# Antibody mutations against a CopG/MetJ family regulator

The target is a CopG/MetJ family transcriptional regulator from Thermoproteus.

Target sequence: MRRFGVSLPDDLARAVDSIAEELGVTRSAVVAQAVASFVQEYRGHLKSGHICLGAVLSLTEGMEAVGEIMEKYRDLIANYSHIHLGEKCISVFVVQGDGQKIGEFLMGLSEKAAKTFFTPIE

Starting antibody Fv, numbered sequentially along each chain: VH: QVQLVQSGAEVKKPGSSVKVSCKASGGTFSDLLISWVRQAPGQGLEYLGYILDGPGYTRYNQKFKGRVTITADKSTSTAYMELSSLRSEDTAVYYCARNQEGESIFIPLPYWGQGTMVTVSS VL: DVVMTQSPLSLPVTLGQPASISCRSSQSLVNSNGINELYWFQQRPGQSPRRLIYKASNRDSGVPDRFSGSGSGTDFTLKISRVEAEDVGVYYCMQSLESPLTFGQGTKLEIK

Computed backbone of the complex, before any changes:
């Protein structure tokens, strides 16, 4: 069992505490589960040297920075759609390409988006 | 079926501007990449630039930067190309083209409008 | 800008015979994913251009299988296995690896 500390925003720390109590588990168990889920998704993506296929959902406020990221990683994007909800947009991408490049795309979107989700398909 | 309908022919004087419209209809809900290409009489094809309708991101051929402006109106599915400071060598047929559904929006120039003749003469 | 050079510029062909059009780029068209960003277009007399081939070798939907594209890097070929009367027109290659997109000069195909 390897141990290390983390610092969380107060709201997130309270949420972790609440989830731990509701589930009858420790704080560490909640964090371990969250990290396991993230690592599993990221590892499917990081199968290096092979083509990944997946879906990306992104919630943004304004679209110009999304256009720049899309152009930079255009070779990965098989399809793109969006829906405007006032000033917010939900963008949907179907991506296919090198797993490392997809990871770079996701990080770029996350810098500009309130939320970004990735679901590997293959 | 997707249809691209462009505005009618125009006769312009040197030094003026022209704004050509390109209205997309049909197809399923998805974002558009609208490109503009011109062809002088008896000549080959010359790329002007594009707009990503969703993000509003534009990219221009440097030859025309400062004279060409590409815009889009999402509510009417219409893109516009405006060319300013017109010269006689700008006499050409101006085409719009858009992405094809079922493939990446970045696979260029799959479907073309009917063309708009712009004649620049004194 | 990437220069695209087509050969021949004029291509008279006997009906039913094969035709071949060469396109050469001033630099490699292989993108970061190992894909050739080379495209072929047909413009029939009085019509808008129509894309035939995308990413060097993929036939667009509705394009007859007598059309095929091949090549890699800097040298590409469009072949028509048996020319038909409807194939008359000008054929253009285009690269989309570098901005701006650039076209070859065109090859005018006509029936002898």
């Amino acid at each position: 069992m390897r141990r290390f500390g983390v610092s969380l925003p107060d709201d997130l720390a309270r949420a972790v505490d609440s989830i731990a109590e509701e589930l009858g588990v420790t704080r560490s168990a909640v964090v371990a589960q969250a990290v396991a889920s993230f690592v599993q998704e990221y590892r499917g993506h990081l199968k290096s040297g092979h083509i990944c296929l997946g879906a990306v959902l992104s919630l943004t406020e304004g679209m110009e920075a999304v256009g720049e990221i899309m152009e930079k990683y255009r070779d990965l994007i098989a399809n793109y759609s969006h829906i405007h909800l006032g000033e917010k947009c939900i963008s949907v991408f179907v991506v296919q390409g090198d797993g490392q490049k997809i990871g770079e795309f996701l990080m770029g979107l996350s810098e500009k988006a309130a939320k970004t989700f990735f679901t590997p398909i293959e | 079926q997707v249809q691209l309908v462009q505005s009618g022919a125009e006769v312009k004087k040197p030094g003026s501007s022209v704004k050509v419209s390109c209205k997309a209809s049909g197809g399923t809900f998805s974002d558009l990449l609208i490109s503009w290409v011109r062809q002088a009489p008896g000549q080959g094809l010359e790329y002007l630039g594009y707009i990503l309708d969703g993000p509003g991101y534009t990219r221009y051929n440097q030859k025309f930067k400062g004279r060409v402006t590409i815009t889009a109106d999402k509510s009417t599915s219409t893109a516009y190309m405006e060319l300013s400071s017109l010269r006689s060598e700008d006499t050409a047929v101006y085409y719009c083209a858009r992405n094809q559904e079922g493939e990446s929006i970045f696979i260029p120039l799959p479907y073309w409008g009917q063309g708009t003749m712009v004649t620049v003469s004194s | 800008d990437v220069v695209m050079t087509q050969s021949p510029l004029s291509l008279p062909v006997t009906l039913g015979q094969p035709a071949s059009i060469s396109c050469r780029s001033s630099q490699s068209l292989v993108n970061s994913n190992g894909i050739n960003e080379l495209y072929w277009f047909q413009q029939r007399p009085g019509q808008s251009p129509r894309r035939l081939i995308y990413k060097a070798s993929n036939r667009d939907s509705g394009v007859p299988d007598r059309f095929s594209g091949s090549g890699s890097g800097t040298d590409f070929t469009l072949k028509i296995s048996r020319v038909e009367a409807e194939d008359v027109g000008v054929y253009y290659c285009m690269q989309s690896l570098e901005s701006p997109l650039t076209f070859g000069q065109g090859t005018k195909l006509e029936i002898k």

All structures and binding effects here are computed predictions, and none is measured.

## Heavy Y57->R

Heavy Y57 in CDR-H2 lies against target helix residues G67, E68 and E71. What happens with arginine there?

Result: Predicted affinity decreases, and the starting design remains the reference. The mutant has no reliable modelled pose. Arginine could complement the glutamates, but a flat ring probably covers the helix better at G67, which lacks a side chain.

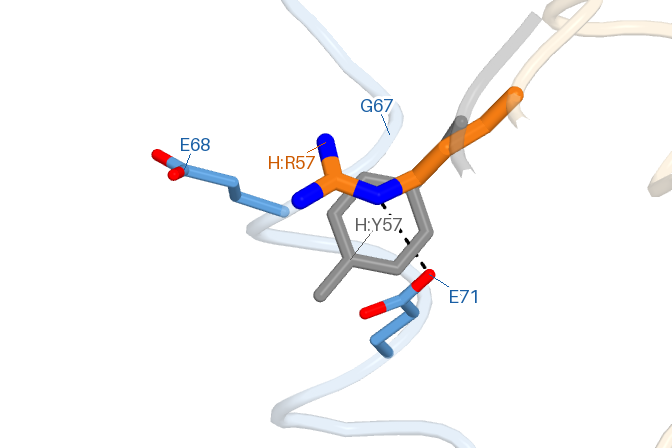
Heavy Y57->R, with the old side chain gray, the new one orange and target G67, E68 and E71 blue. Dashes in these pictures mark polar contacts in a single prediction; the text goes by what most predictions agree on, which may be fewer bonds.

## Heavy L52->Y + light S32->K

Heavy L52 in CDR-H2 grazes target G67 and M70, while light S32 in CDR-L1 hydrogen-bonds to target D75. How do tyrosine and lysine fare?

Result: The mutant is a poorer predicted binder, and its placement is uncertain. Either larger side chain might crowd the interface, but their effects cannot be separated.

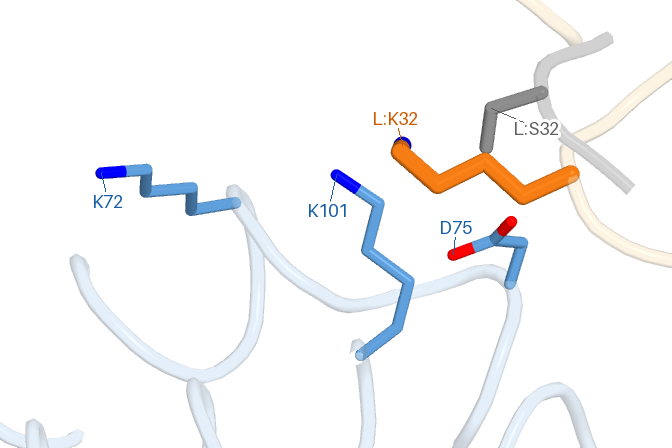
Light S32->K beside target K72, D75 and K101.

## Light N31->R

Light N31 in CDR-L1 rests against target D75. What does a positive charge do here?

Result: The mutation is expected to reduce affinity. No dependable pose emerges, though repulsion from neighboring target R74 could offset any attraction to D75.

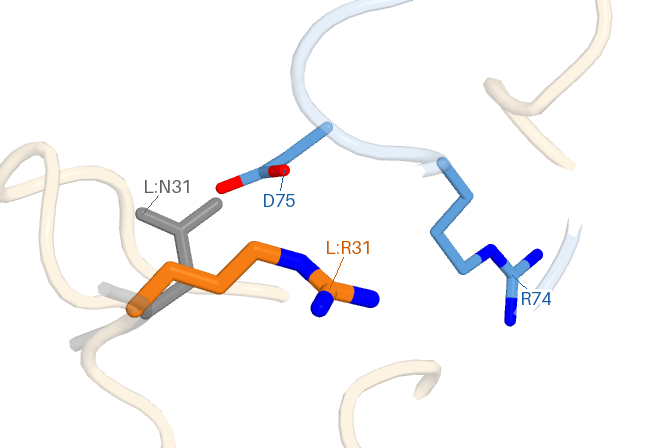
Light N31->R near target R74 and D75.

## Heavy L52->R + heavy E103->S

Heavy L52 lightly contacts target G67 and M70, and heavy E103 in CDR-H3 brushes target A78. What follows from arginine and serine?

Result: This mutant is expected to be a weaker binder, with no clear binding geometry. A charge beside nonpolar target M70 may be costly, but neither mutation is tested alone.

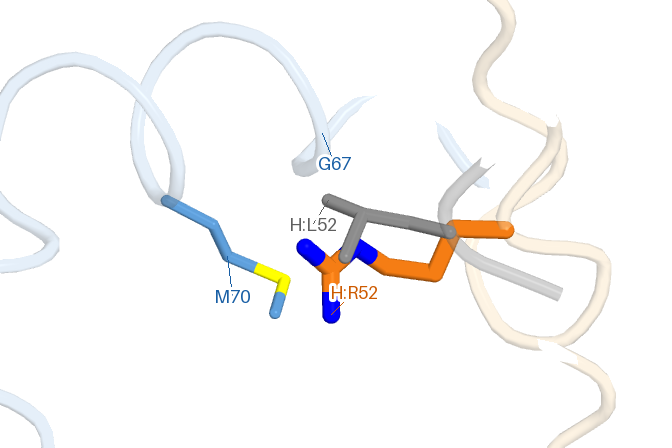
Heavy L52->R with target G67 and M70.

## Heavy I105->P

Heavy I105 in CDR-H3 leans on target strand residue Y80. How does proline compare?

Result: Predicted affinity increases, and this mutant becomes the reference. Heavy P105 makes no consistent target contact in this model, but heavy L52 now settles against target M70, and heavy P55 against target Y80. Proline restricts the backbone and may favor a loop shape that seats CDR-H2 more closely.

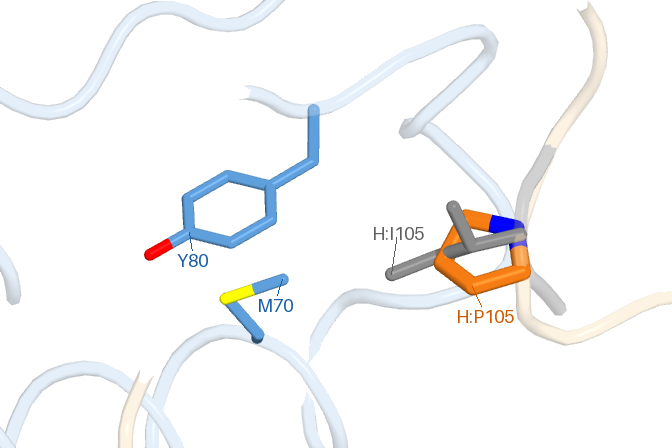
Heavy I105->P beside target M70 and Y80.

## Heavy P55->I

Heavy P55 in CDR-H2 contacts target M63, G67 and Y80. What does branched isoleucine do in its place?

Result: Predicted affinity is about the same, so the reference keeps proline. Isoleucine retains only the M63 contact. The heavy G102 backbone gains a hydrogen bond to target N79 while heavy D31 loses its bond to target H82, and these shifts may roughly cancel.

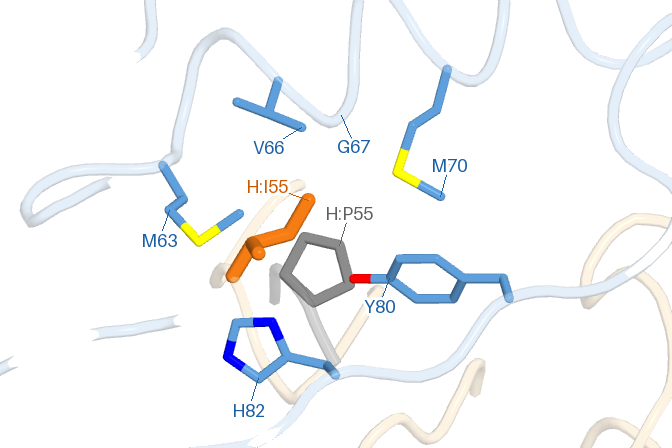
Heavy P55->I among target M63, G67, M70 and Y80.

## Heavy F106->Q

Heavy F106 in CDR-H3 sits against target helix residues M70, E71 and R74. What if it becomes polar glutamine?

Result: The mutant is a far poorer predicted binder and cannot be placed reliably. The ring probably anchors the loop against methionine and the nonpolar stems of the charged residues, a surface that a flexible amide covers poorly.

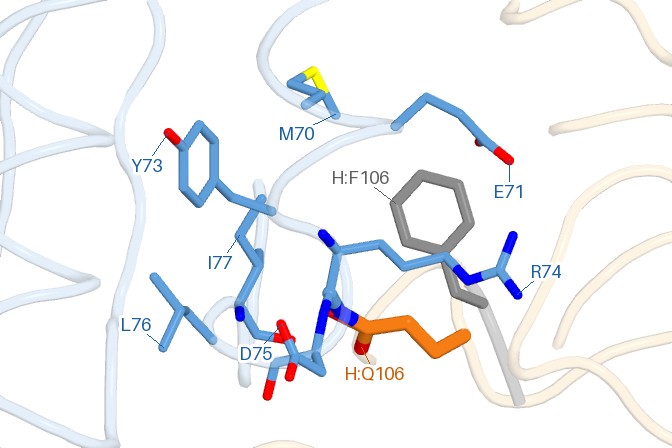
Heavy F106->Q with target M70, E71, R74 and I77.

## Heavy D31->N + heavy G54->D + light R59->L

Heavy D31 in CDR-H1 touches and hydrogen-bonds to target H82. Heavy G54 in CDR-H2 skims target M63, H82 and H84, and light R59 in CDR-L2 has no regular target partner. How do asparagine, aspartate and leucine fare together?

Result: The combination is expected to enhance affinity and becomes the reference. Heavy N31 lies against target S81 and hydrogen-bonds to the H82 backbone. Heavy D54 only grazes target H82 and H84, light L59 makes no lasting contact, and heavy P55 loses its packing against target G67 and Y80. An amide can both donate and accept hydrogen bonds, which may suit the strand, but no single mutation can be credited.

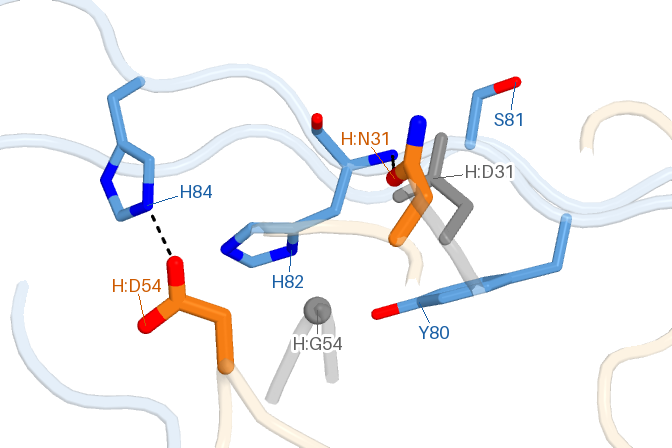
Heavy D31->N + heavy G54->D near target Y80, S81, H82 and H84.

## Heavy G102->T + heavy P105->L + light N31->R

In this reference's CDR-H3, heavy G102 brushes target N79 and heavy P105 rests on target Y80. Light N31 contacts target D75. What do threonine, leucine and arginine bring?

Result: Predicted affinity decreases sharply, leaving no trustworthy pose. The arginine is unfavorable alone in the starting design, and replacing both glycine and proline may also distort CDR-H3.

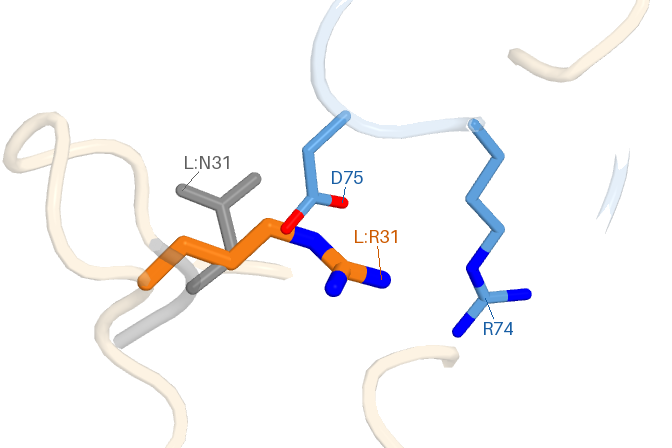
Light N31->R overlaid on the earlier design's pose, with target R74 and D75.

## Light N31->R

Light N31 still lies against target D75. How does arginine alone behave in the current reference?

Result: It is again expected to reduce affinity. Light R31 forms a salt bridge with target D75 but approaches positively charged target R74. Light S32 and N33 lose their hydrogen bonds to D75, while heavy K74 gains one to target H84. Repulsion and the disrupted network probably outweigh the gains.

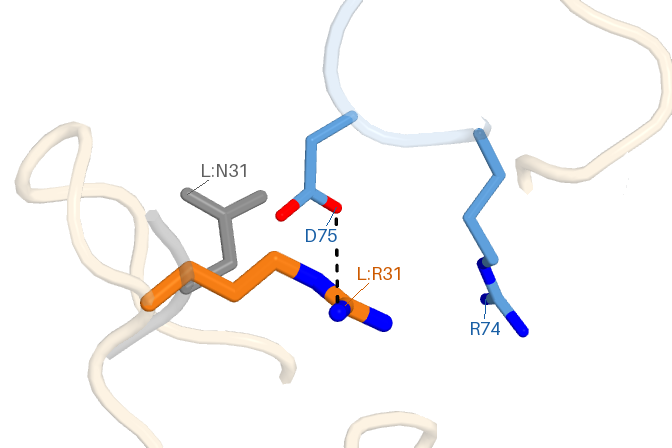
Light N31->R beside target R74 and D75.

## Heavy D54->G + heavy E103->Q

Heavy D54 has marginal contact with target H82 and H84, as does heavy E103 with target A78, N79 and Y80. What does removing both charges do?

Result: Predicted affinity is essentially unchanged, and the reference stands. Both new residues remain peripheral. Heavy P55 regains target G67 while heavy N31 loses its packing against target S81. Neither charge seems important, although opposing effects could cancel.

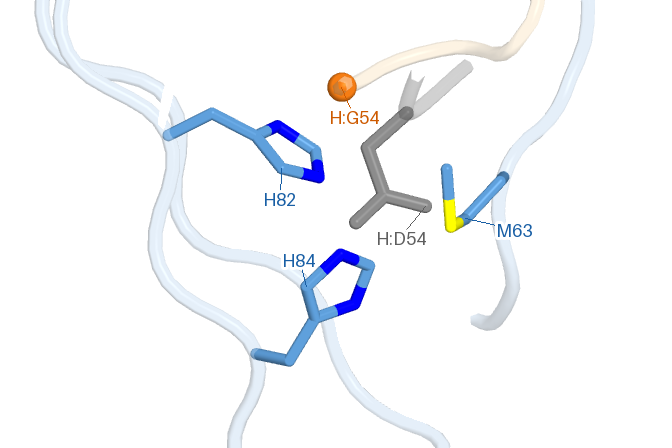
Heavy D54->G with target M63, H82 and H84.

## Heavy N31->T + heavy Y50->R + heavy G102->N

Heavy N31 engages target S81 and the H82 backbone, heavy Y50 in CDR-H2 hydrogen-bonds to target E71, and heavy G102 skims target N79. How do threonine, arginine and asparagine compare?

Result: The mutant is expected to be a much weaker binder, and its pose is unresolved. Hydrogen bonds to both strand and helix may be lost, but each mutation's share is unknown.

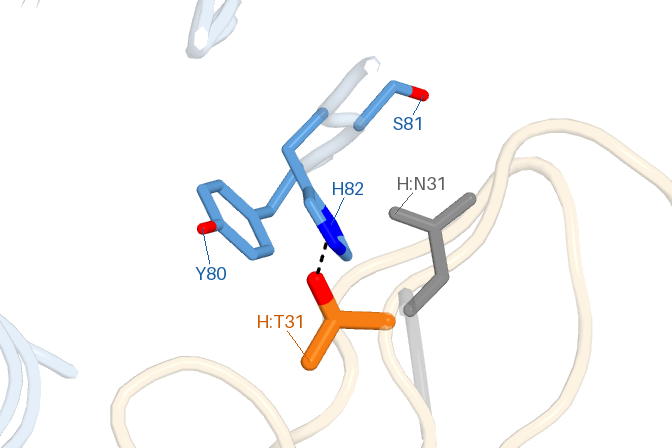
Heavy N31->T near target Y80, S81 and H82.

## Light S32->Y

Light S32 hydrogen-bonds to target D75 through both backbone and side chain. What happens when tyrosine supplies the hydroxyl?

Result: This is a poorer predicted binder. Light Y32 lies against target K101 and gives up the bonds to D75. The site probably suits a short side chain that holds its hydroxyl near the backbone.

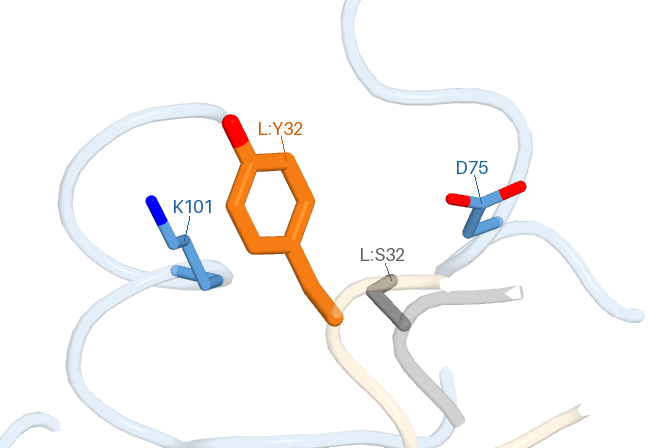
Light S32->Y with target D75 and K101.

## Heavy D53->V + heavy D54->G

In CDR-H2, heavy D53 has no persistent target contact, and heavy D54 grazes target H82 and H84. What do valine and glycine change?

Result: Predicted affinity increases, making this the reference. Heavy V53 also lacks a regular partner, and heavy G54 just reaches target Y80 and H82. Elsewhere, heavy S30 meets target H82, heavy P55 meets target G67, and the heavy F106 backbone hydrogen-bonds to target R74. Light N33 and L97 lose hydrogen bonds to target Q96 and R74, respectively.

The benefit seems indirect, perhaps through loop shape or reduced negative charge. The earlier neutral mutant containing heavy D54->G points toward valine, without isolating it.

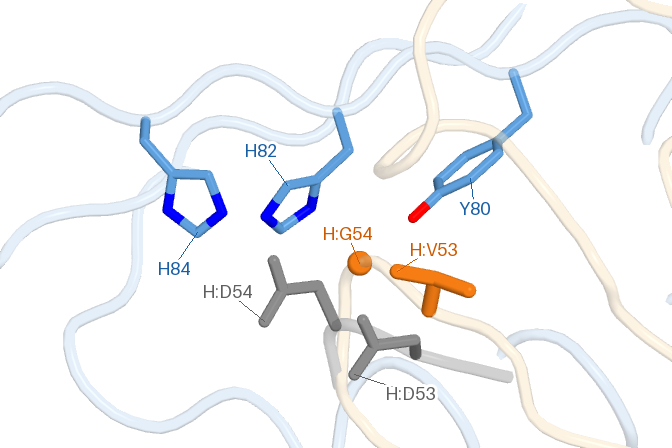
Heavy D53->V + heavy D54->G beside target Y80, H82 and H84.

## Heavy P105->E

Heavy P105 rests against target Y80. What is the effect of glutamate?

Result: The mutation is expected to reduce affinity greatly. Heavy E105 still contacts Y80, but light S96 loses a hydrogen bond to target R74. The contacts hardly explain so large a drop; a looser loop or a partly buried charge may contribute.

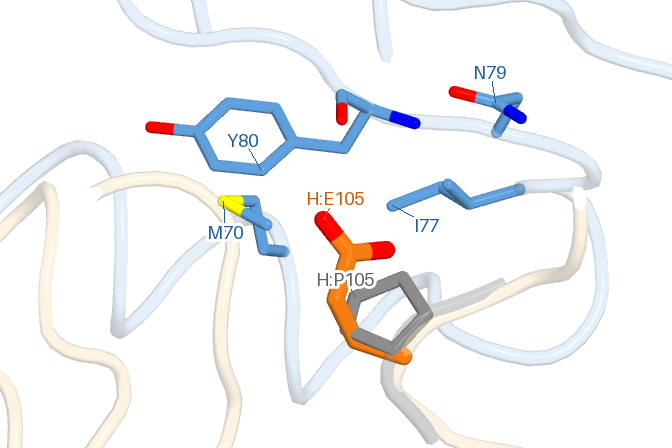
Heavy P105->E among target M70, I77, N79 and Y80.

## Heavy P55->T

Heavy P55 now covers target M63 and G67. How does small, polar threonine fare?

Result: The mutant is a comparable predicted binder and is not carried forward. Threonine keeps both contacts and adds a hydrogen bond between its backbone and that of target E64. The heavy G54 backbone bonds to target H82, while heavy N31 loses its packing against target S81. Added hydrogen bonds may yield little when they merely replace bonds to water.

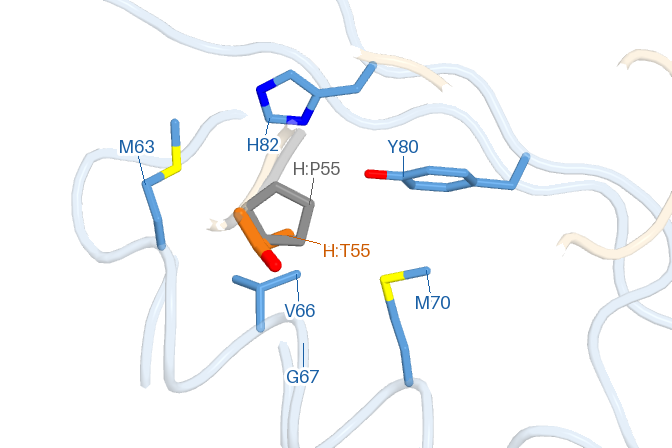
Heavy P55->T with target M63, V66, G67 and H82.

## Heavy E103->Q

Heavy E103 lightly touches target A78, N79 and Y80. What does its neutral counterpart do?

Result: Predicted affinity holds about level, and the reference is retained. Glutamine makes the same faint contacts, suggesting that this charge matters little.

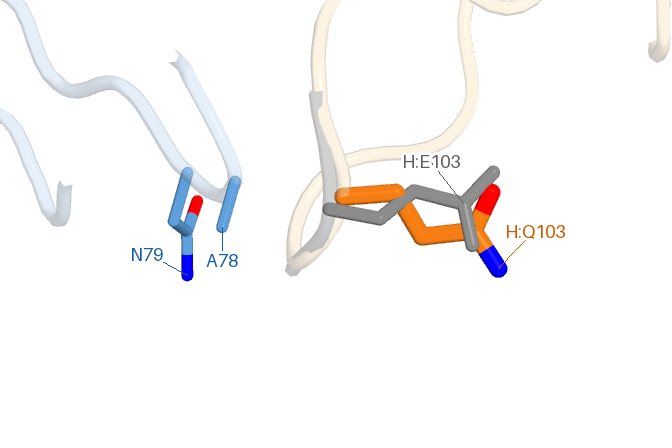
Heavy E103->Q near target A78 and N79.

## What does this target want from a binder?

The best design carries heavy D31->N + heavy D53->V + heavy I105->P + light R59->L, with heavy position 54 back to glycine. It is a far better predicted binder than the start, although its modelled interface is only moderately certain.

Final sequence: VH: QVQLVQSGAEVKKPGSSVKVSCKASGGTFSNLLISWVRQAPGQGLEYLGYILVGPGYTRYNQKFKGRVTITADKSTSTAYMELSSLRSEDTAVYYCARNQEGESPFIPLPYWGQGTMVTVSS VL: DVVMTQSPLSLPVTLGQPASISCRSSQSLVNSNGINELYWFQQRPGQSPRRLIYKASNLDSGVPDRFSGSGSGTDFTLKISRVEAEDVGVYYCMQSLESPLTFGQGTKLEIK

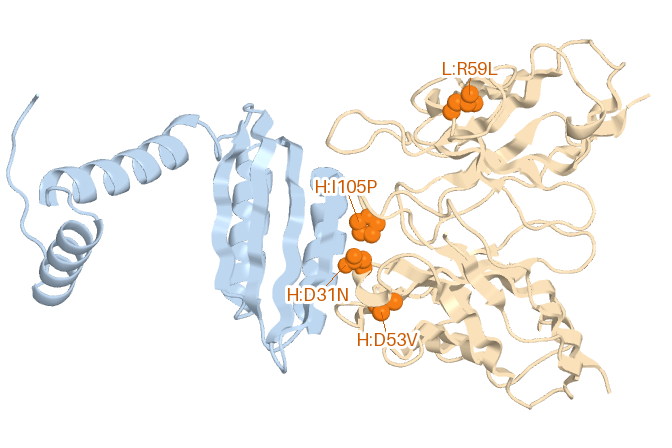
The final complex, with the target pale blue, the antibody pale orange and side chains that differ from the start as orange spheres.

Along the target helix, the predictions favor aromatic side chains: heavy F106 against target M70, E71 and R74, and heavy Y57 against target G67, E68 and E71. Nonpolar heavy L52 meets target M70, while heavy Y50 and R59 offer target E71 a hydrogen bond and a salt bridge.

Around target D75, they favor short polar residues, namely light N31, S32 and N33, with light S96 bonding to target R74. Along the strand, the favored design bonds to the target backbone, through heavy S104 at I77 and A78 and heavy S30 and N31 at H82. Proline is the preferred residue among those tried at heavy 105, beside target Y80. Valine and glycine together are favored over aspartates at heavy 53 and 54, while heavy 55 tolerates isoleucine or threonine and heavy 103 tolerates glutamine.

The predictions argue against trading the aromatic rings for polar or charged groups, placing glutamate at heavy 105, or putting long side chains at light 31 and 32. An opposite charge nearby on the target is not enough reason to give up close packing or an existing hydrogen-bond network.